Nanobody substitutions against tropinone reductase I

A phenylalanine, with its broad nonpolar ring, stands out on one helix of the target, tropinone reductase I from Phaseoleae. The sequence used here may cover only one domain of the protein.

Target sequence: MAETKLSCFKDKRWSLHGMTALVTGGTRGIGHAIAEELAEFGAAVHVCARKQQDIDRCLEEWNNKGLRITGSVCDVQSHDQRKKLMENVAFIFQGKLNILV

Starting nanobody (VHH): EVQLQASGGGLVQAGGSLRLSCAASGRISSIYPYAWFRQAPGKEREFVTAINWNGGSTSYTDSVKGRFTISRDNAKNTVYLEMNSLKPEDTAVYYCATGFKYYPGGFTEAEAYKYWGQGTQVTVSS

Predicted complex (target, then binder):
Amino acid sequence: MAETKLSCFKDKRWSLHGMTALVTGGTRGIGHAIAEELAEFGAAVHVCARKQQDIDRCLEEWNNKGLRITGSVCDVQSHDQRKKLMENVAFIFQGKLNILV
Amino acid sequence: EVQLQASGGGLVQAGGSLRLSCAASGRISSIYPYAWFRQAPGKEREFVTAINWNGGSTSYTDSVKGRFTISRDNAKNTVYLEMNSLKPEDTAVYYCATGFKYYPGGFTEAEAYKYWGQGTQVTVSS
């Protein structure tokens, strides 16, 4: 008998509704998969990456799926770009960031 | 197709008040903020105020702080701008915008917004 969903408190339906997430490097590889999964569980997600064209492509894909994801260009090694990223994230997420990847 | 309809403008004497409305129709992502911009004769369009998707974050340009209030009613897909203590320098066409997609300048830049209303004229006489 498979009871993988409801046999313990860890199997309660975890929803990320009301959670906010920033995913760095979120346009490819593991970051892309994480951003998509978080949004599918109900989180509001913002992704950043270094290339505008990757951001634009992913946002079109995710918008077509109905996912709540925004995105921006950011080189996380740049102090000025990190600062601008955090100002936009704070505005979008009301100053609350629950998850950082 | 997303359409924004701005209304509520008019002529008012200095010190008076107006309430602008921007009704949105079509499919709009619930995470998008709304903004108001304005353009006075002979000047560039400028940021006035913005509100995030649930109303918990607002931002105002300095010249309108304390006088203007942005709000939204998500059930009606409508955003409002309450304008009090109006001054002649507030005279402009006011545009609402949404469909926020970050570009280098962020939420105070006009190019960050995909969808725009047609504008509504506000004229403040002295």
């Amino acid at each position: 008998m498979a009871e993988t969903k409801l046999s313990c408190f860890k199997d309660k339906r975890w929803s990320l509704h009301g959670m906010t997430a920033l995913v760095t490097g979120g346009t490819r590889g593991i970051g892309h998969a994480i951003a998509e999964e978080l949004a599918e569980f109900g989180a509001a997600v913002h992704v950043c990456a270094r290339k505008q064209q990757d951001i634009d492509r992913c946002l079109e894909e995710w918008n077509n799926k109905g996912l709540r994801i925004t995105g921006s260009v950011c080189d996380v090694q740049s102090h000025d770009q990190r600062k601008k990223l955090m100002e936009n994230v704070a505005f979008i997420f009301q100053g609350k960031l629950n998850i950082l990847v | 197709e997303v359409q924004l309809q701005a209304s509520g403008g008019g002529l008012v004497q200095a010190g008076g008040s107006l309430r602008l409305s921007c009704a949105a129709s079509g499919r709009i992502s619930s995470i998008y903020p709304y903004a108001w911009f304005r353009q006075a004769p002979g000047k560039e369009r400028e940021f006035v105020t913005a509100i995030n998707w649930n109303g918990g974050s607002t931002s105002y340009t300095d010249s309108v702080k304390g006088r203007f209030t942005i709000s939204r009613d998500n059930a009606k897909n409508t955003v409002y701008l309450e304008m009090n203590s109006l001054k002649p320098e507030d005279t402009a066409v006011y545009y609402c915008a949404t469909g926020f997609k970050y570009y280098p300048g962020g939420f105070t830049e006009a190019e960050a917004y995909k969808y725009w209303g047609q504008g509504t004229q506000v004229t403040v006489s002295s």

All structures and binding outcomes here come from computation, not measurement. Numbering runs sequentially along each chain, without an antibody scheme. Each mutant is built on and compared with the baseline, the best design so far, and substitutions always refer to the nanobody. The first baseline is the starting design, which the model cannot place reliably on the target.

1. Tyr32→Phe in CDR1 and Gly56→Arg in CDR2 are predicted to be damaging. One removes a hydroxyl, and the other puts a long, charged side chain on a flexible position. Neither design settles into a dependable orientation, so contacts cannot explain the loss. The baseline stays.

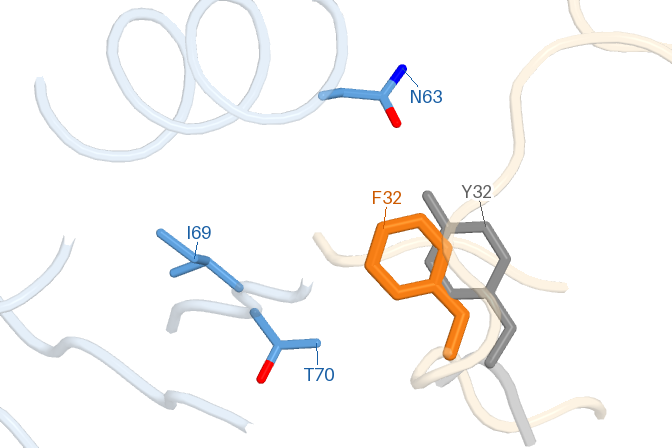
Tyr32→Phe near target Asn63, Ile69 and Thr70, with the old side chain gray, the new one orange and target residues blue. The close-ups each come from a single predicted structure, whose polar contacts are dashed; the discussion ignores those that don't recur across predictions.

2. With Phe100→Tyr and Tyr102→Lys in CDR3, the mutant ranks lower. Both substitutions make the loop more polar, but its placement remains too uncertain to show whether that matters. Neither is kept.

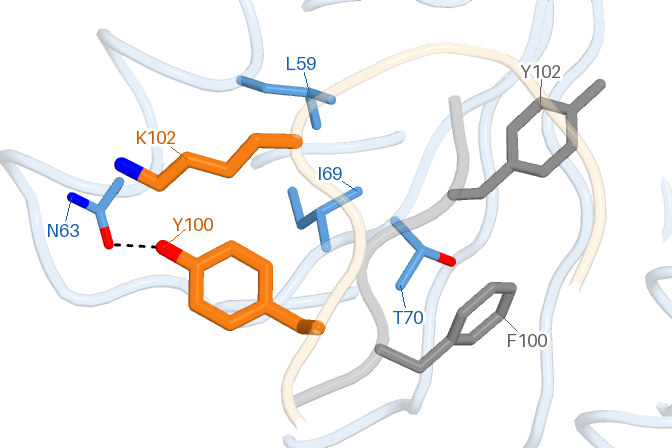
Phe100→Tyr and Tyr102→Lys near target Leu59, Asn63, Ile69 and Thr70, with the old binder superposed on the new pose.

3. Lys101→Val and Gly106→Arg in CDR3 are computed to be favorable. A well-defined complex now emerges, with Val101 against target Ser72 and Asn88. Arg106 lies along target Lys84 and Glu87 and forms a salt bridge with the latter. This charge pairing, impossible for glycine, plausibly helps anchor the loop, although the valine may also contribute. Both enter the baseline.

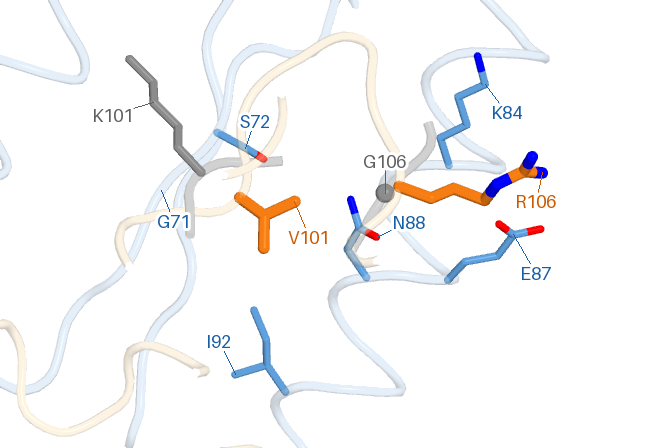
Lys101→Val and Gly106→Arg near target Ser72, Lys84, Glu87 and Asn88, with the old binder superposed on the new pose.

4. Trp53→Tyr and Gly56→Ala in CDR2 are predicted to be tolerated, with essentially no change in rank. Trp53 only grazes target Arg68, whereas tyrosine rests against target Ile92 and Phe93, and alanine fits more closely against target Gln94. Nanobody Phe100 also trades target Leu59 for Asn88 and Ile92. The extra contact brings no clear benefit, and the baseline stands.

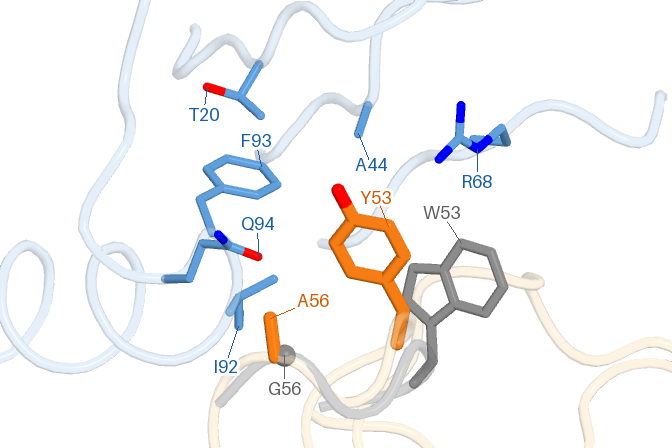
Trp53→Tyr and Gly56→Ala beside target Arg68, Ile92, Phe93 and Gln94.

5. Predicted affinity falls with Ser57→Ala in CDR2 and Phe107→Leu in CDR3. Both positions still touch target Phe91, but alanine lacks the hydroxyl that bonds to its backbone, and position 107 loses its backbone hydrogen bond to target Asn88. Either loss could outweigh a new bond from nanobody Trp53 to the backbone of target Ile92. The pair is discarded.

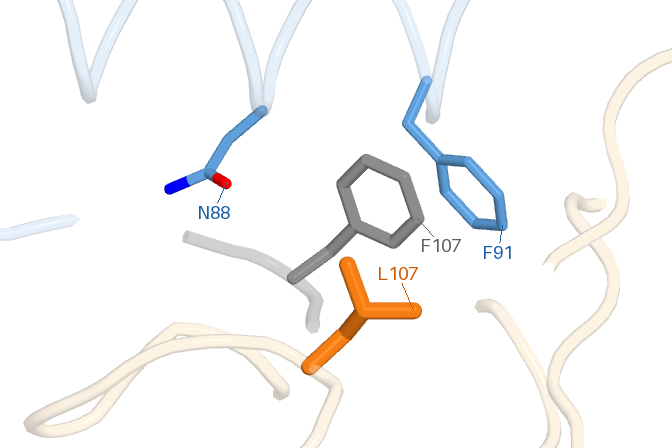
Phe107→Leu beside target Asn88 and Phe91.

6. Ala50→Val in CDR2, together with Phe107→Trp, is computed to be unfavorable. Both original residues contact target Phe91, and the mutant can no longer be placed reliably. Enlarging both side chains may crowd the target's ring, though an uncertain structure cannot confirm this. The baseline is retained.

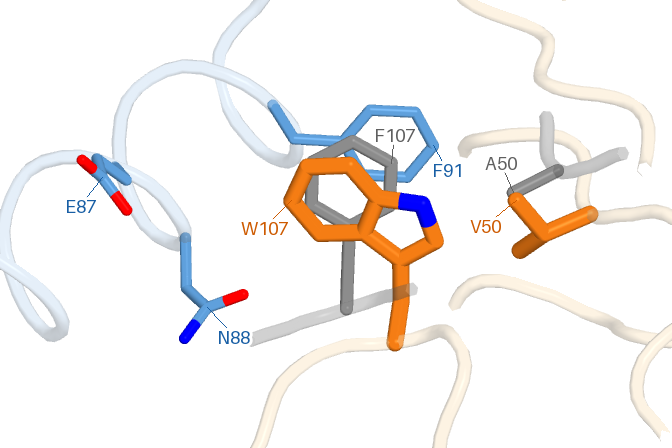
Phe107→Trp and Ala50→Val near target Glu87, Asn88 and Phe91.

7. The mutant carrying Arg27→Gly in CDR1 and Phe107→Met ranks lower. In the baseline, Arg27 hydrogen-bonds to the side chain and backbone of target Asn64. Glycine gives up that reach, while methionine replaces a rigid ring with a flexible chain. The docking becomes uncertain, possibly for either reason, and both are dropped.

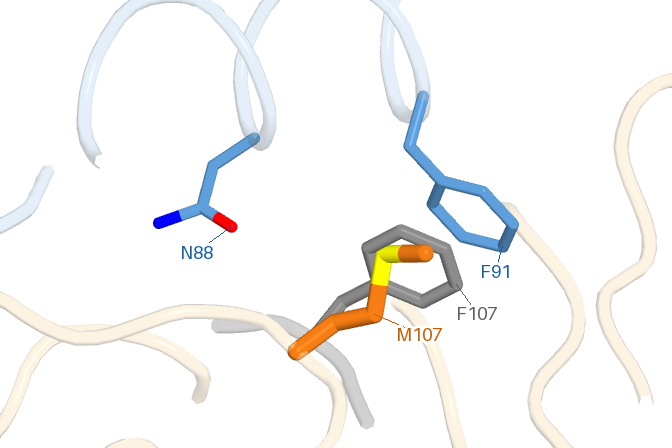
Phe107→Met near target Asn88 and Phe91.

8. The modelled interface improves with Tyr102→Val and Pro104→Ser in CDR3. Tyr102 leans on target Gln52, whereas Val102 sits against target Ser72 and Asn88 and pairs its backbone with target Gly71 and Val73. Valine's branched side chain favors an extended backbone, which may suit pairing with this strand. Position 104 only brushes target Lys84 either way, but removing proline could free the loop to adjust. Nanobody Phe100 shifts from target Leu59 to Thr70, Asn88 and Ile92. Both substitutions carry forward.

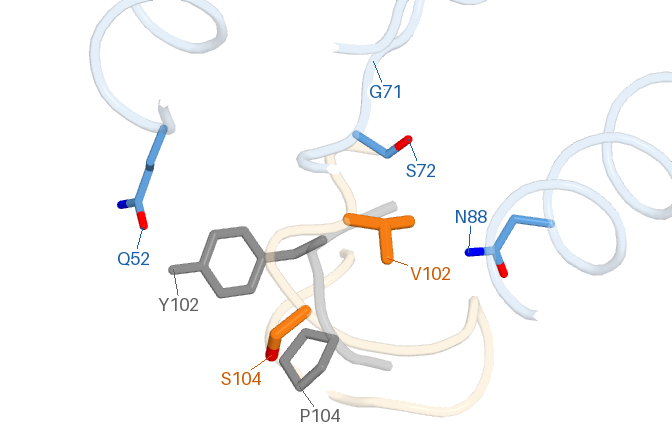
Tyr102→Val and Pro104→Ser with target Gln52, Gly71, Ser72 and Asn88.

9. Asn54→Arg and Ser57→Tyr in CDR2 are predicted to be advantageous. Tyrosine gives up serine's hydrogen bond to the backbone of target Phe91 but spreads across Ala90, Phe91 and Gln94. Nanobody Asn52 exchanges a bond to the backbone of target Ile92 for one to Gln94. Position 54 hardly meets the target before or after, so broader coverage by the ring is the likelier explanation. This becomes the baseline.

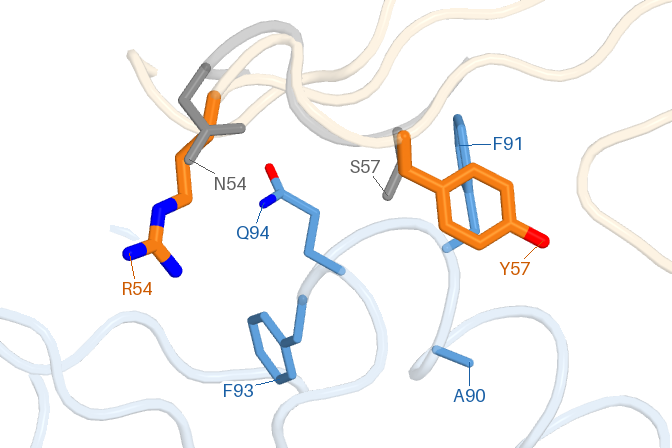
Ser57→Tyr and Asn54→Arg near target Ala90, Phe91, Phe93 and Gln94.

10. Predicted affinity rises with Val101→Arg and Glu111→Ser in CDR3. By now Val101 rests against target Leu59, as does the arginine replacing it, and position 111 has no lasting contact in either form. The contacts therefore do not explain the gain. Added positive charge might suit the acidic surroundings of target Asp56, but that is conjecture. Both are kept.

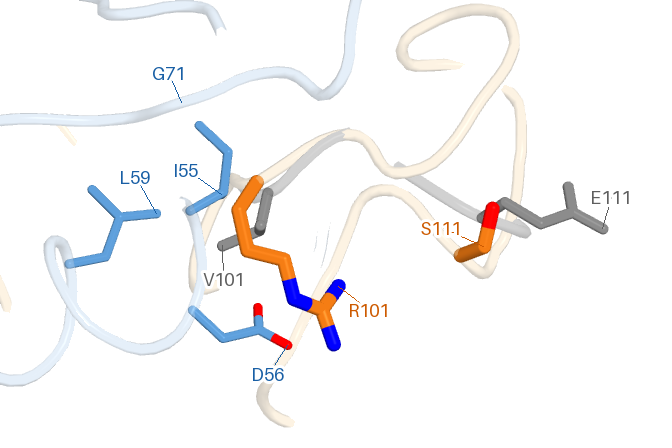
Val101→Arg and Glu111→Ser, with target Ile55, Asp56, Leu59 and Gly71.

11. Gly56→Ser in CDR2 and Arg101→Trp in CDR3 are computed to be unfavorable. Serine adds a hydrogen bond to target Gln94, and tryptophan extends beyond target Leu59 to Glu60. However, nanobody Asn52 loses its bond to target Gln94, and nanobody Trp53 loses contact with target Ile92. These losses, or the missing positive charge, may outweigh the additions. The baseline holds.

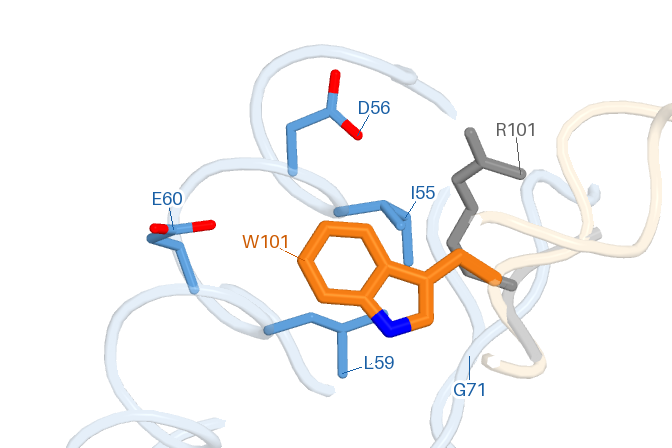
Arg101→Trp near target Asp56, Leu59 and Glu60.

12. With Arg54→Ala and Phe107→Leu, the modelled interface deteriorates sharply. Alanine removes a positive charge near target Lys96 and touches Gln94, which looks helpful in itself. Leucine stays against target Phe91, but the backbone bond to target Asn88 disappears. Nanobody Phe100, Arg101 and Val102 also lose their links to target Phe91, Leu59 and Gly71, respectively, suggesting that CDR3 has loosened. Neither substitution is adopted.

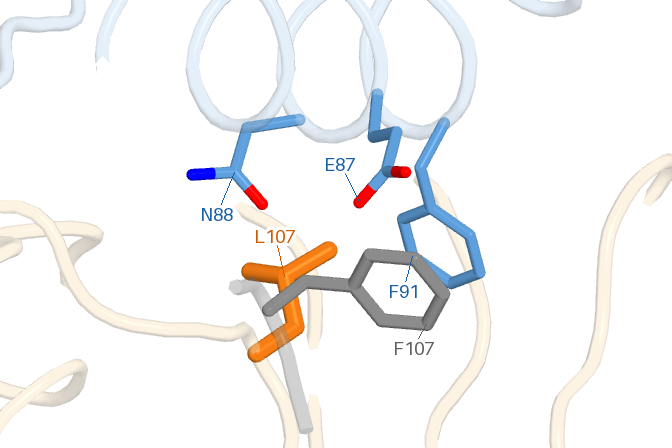
Phe107→Leu with target Glu87, Asn88 and Phe91.

13. Arg54→Leu in CDR2 and Tyr103→Arg in CDR3 are computed to be roughly neutral. Leucine also removes the like-charge pairing with target Lys96 and touches Gln94. Arg103 keeps tyrosine's contact with target Gln52 and replaces its hydrogen bond to target Asp56 with a salt bridge, which nanobody Arg101 joins. Tidier charge pairing yields no net gain, perhaps because water competes for these groups. The baseline is unchanged.

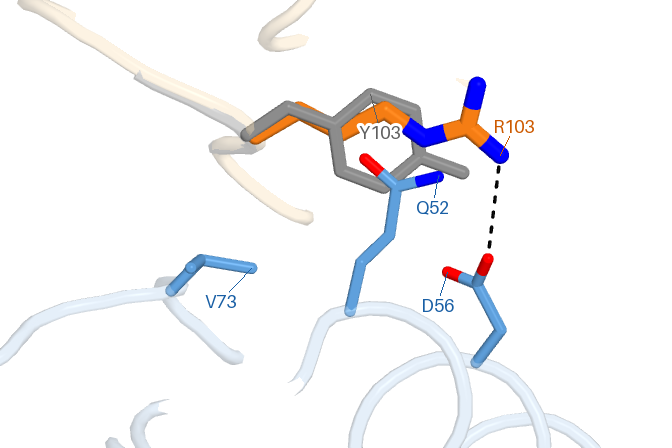
Tyr103→Arg beside target Gln52, Asp56 and Val73.

14. Phe100→Ser and Arg106→Tyr in CDR3 are predicted to be severely damaging. Phe100 nestles among target His46, Thr70, Asn88, Phe91 and Ile92, whereas serine just skims Thr70. Tyr106 still touches target Glu87 but cannot form a salt bridge, and contact with Lys84 is lost. Both vacated space and lost charge pairing probably cost something, in unknown shares. The mutant is set aside.

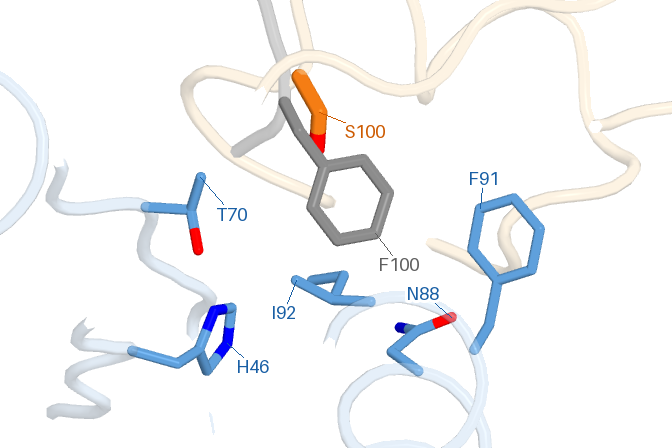
Phe100→Ser among target His46, Thr70, Asn88, Phe91 and Ile92.

15. Predicted affinity falls steeply with Ile31→Thr and Tyr32→Phe in CDR1. Isoleucine covers target Ala44, Arg68, Ile69 and Thr70, but the smaller, more polar threonine reaches only Arg68. The ring at position 32 leaves target Thr70 and makes only glancing contact with Asn63. CDR1 appears to lose its seat on the target's strands, and the baseline stays.

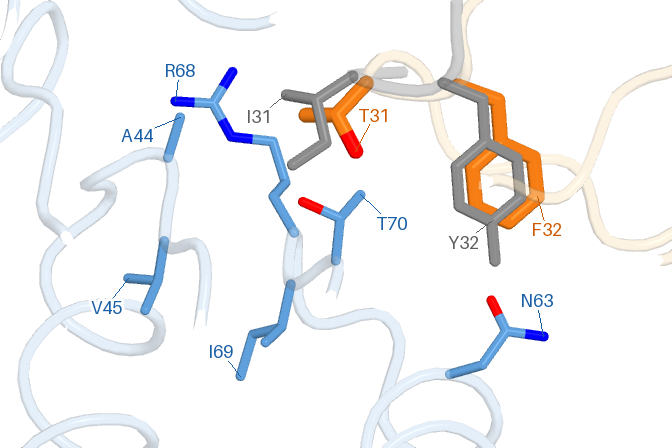
Ile31→Thr and Tyr32→Phe near target Ala44, Asn63, Arg68, Ile69 and Thr70.

16. Combining Phe107→Leu with Tyr113→His in CDR3 gives a mutant that ranks far lower. Leucine again keeps contact with target Phe91 while the backbone bond to target Asn88 is lost. Histidine gives up tyrosine's faint touch on Phe91. The recurring loss suggests that the ring at position 107 helps position the loop, although it is never replaced alone. Neither substitution is kept.

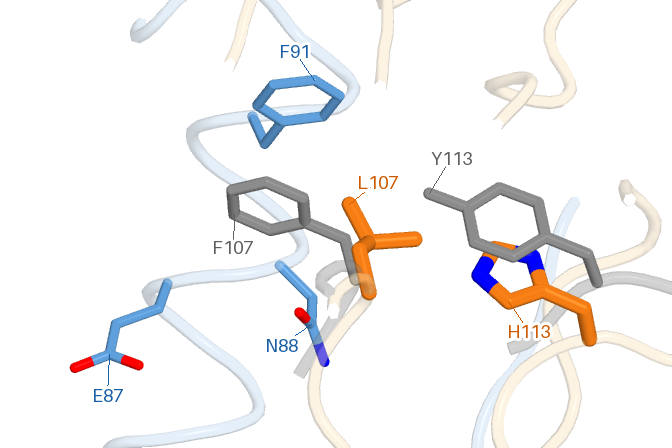
Phe107→Leu and Tyr113→His, with target Glu87, Asn88 and Phe91.

The best design overall is mutant 10, which ranks far above the start and has a confidently modelled interface. It carries Asn54→Arg, Ser57→Tyr, Lys101→Arg (by way of valine), Tyr102→Val, Pro104→Ser, Gly106→Arg and Glu111→Ser.

Final sequence: EVQLQASGGGLVQAGGSLRLSCAASGRISSIYPYAWFRQAPGKEREFVTAINWRGGYTSYTDSVKGRFTISRDNAKNTVYLEMNSLKPEDTAVYYCATGFRVYSGRFTEASAYKYWGQGTQVTVSS

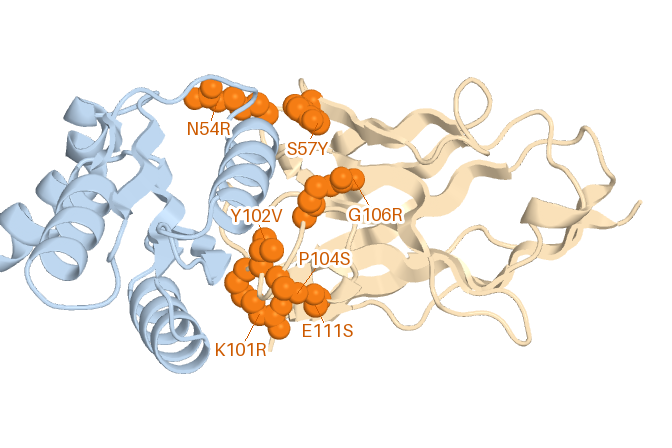
The whole final complex, with the target pale blue, the binder pale orange and side chains that differ from the start as orange spheres.

What does this target want? The predictions favor enclosing its Phe91 with the nanobody's aromatic Tyr57, Phe100 and Phe107, alongside compact Pro33 and Ala50. On the target's strands, they favor nonpolar Ile31, a neighboring Tyr32, and a small branched residue at nanobody position 102 whose backbone pairs with target Gly71 and Val73. Around this core, they favor polar partners: Arg106 for target Glu87, Arg27 for target Asn64, Asn52 for target Gln94, and tyrosine or arginine at position 103 for target Asp56.

Because substitutions come in pairs, individual preferences remain inferences. The predictions argue against shrinking nanobody Ile31 or Phe100, replacing Phe107, or disturbing the CDR3 backbone bonds to target Asn88 and the strand. They give no reason to add peripheral contacts at the expense of that core.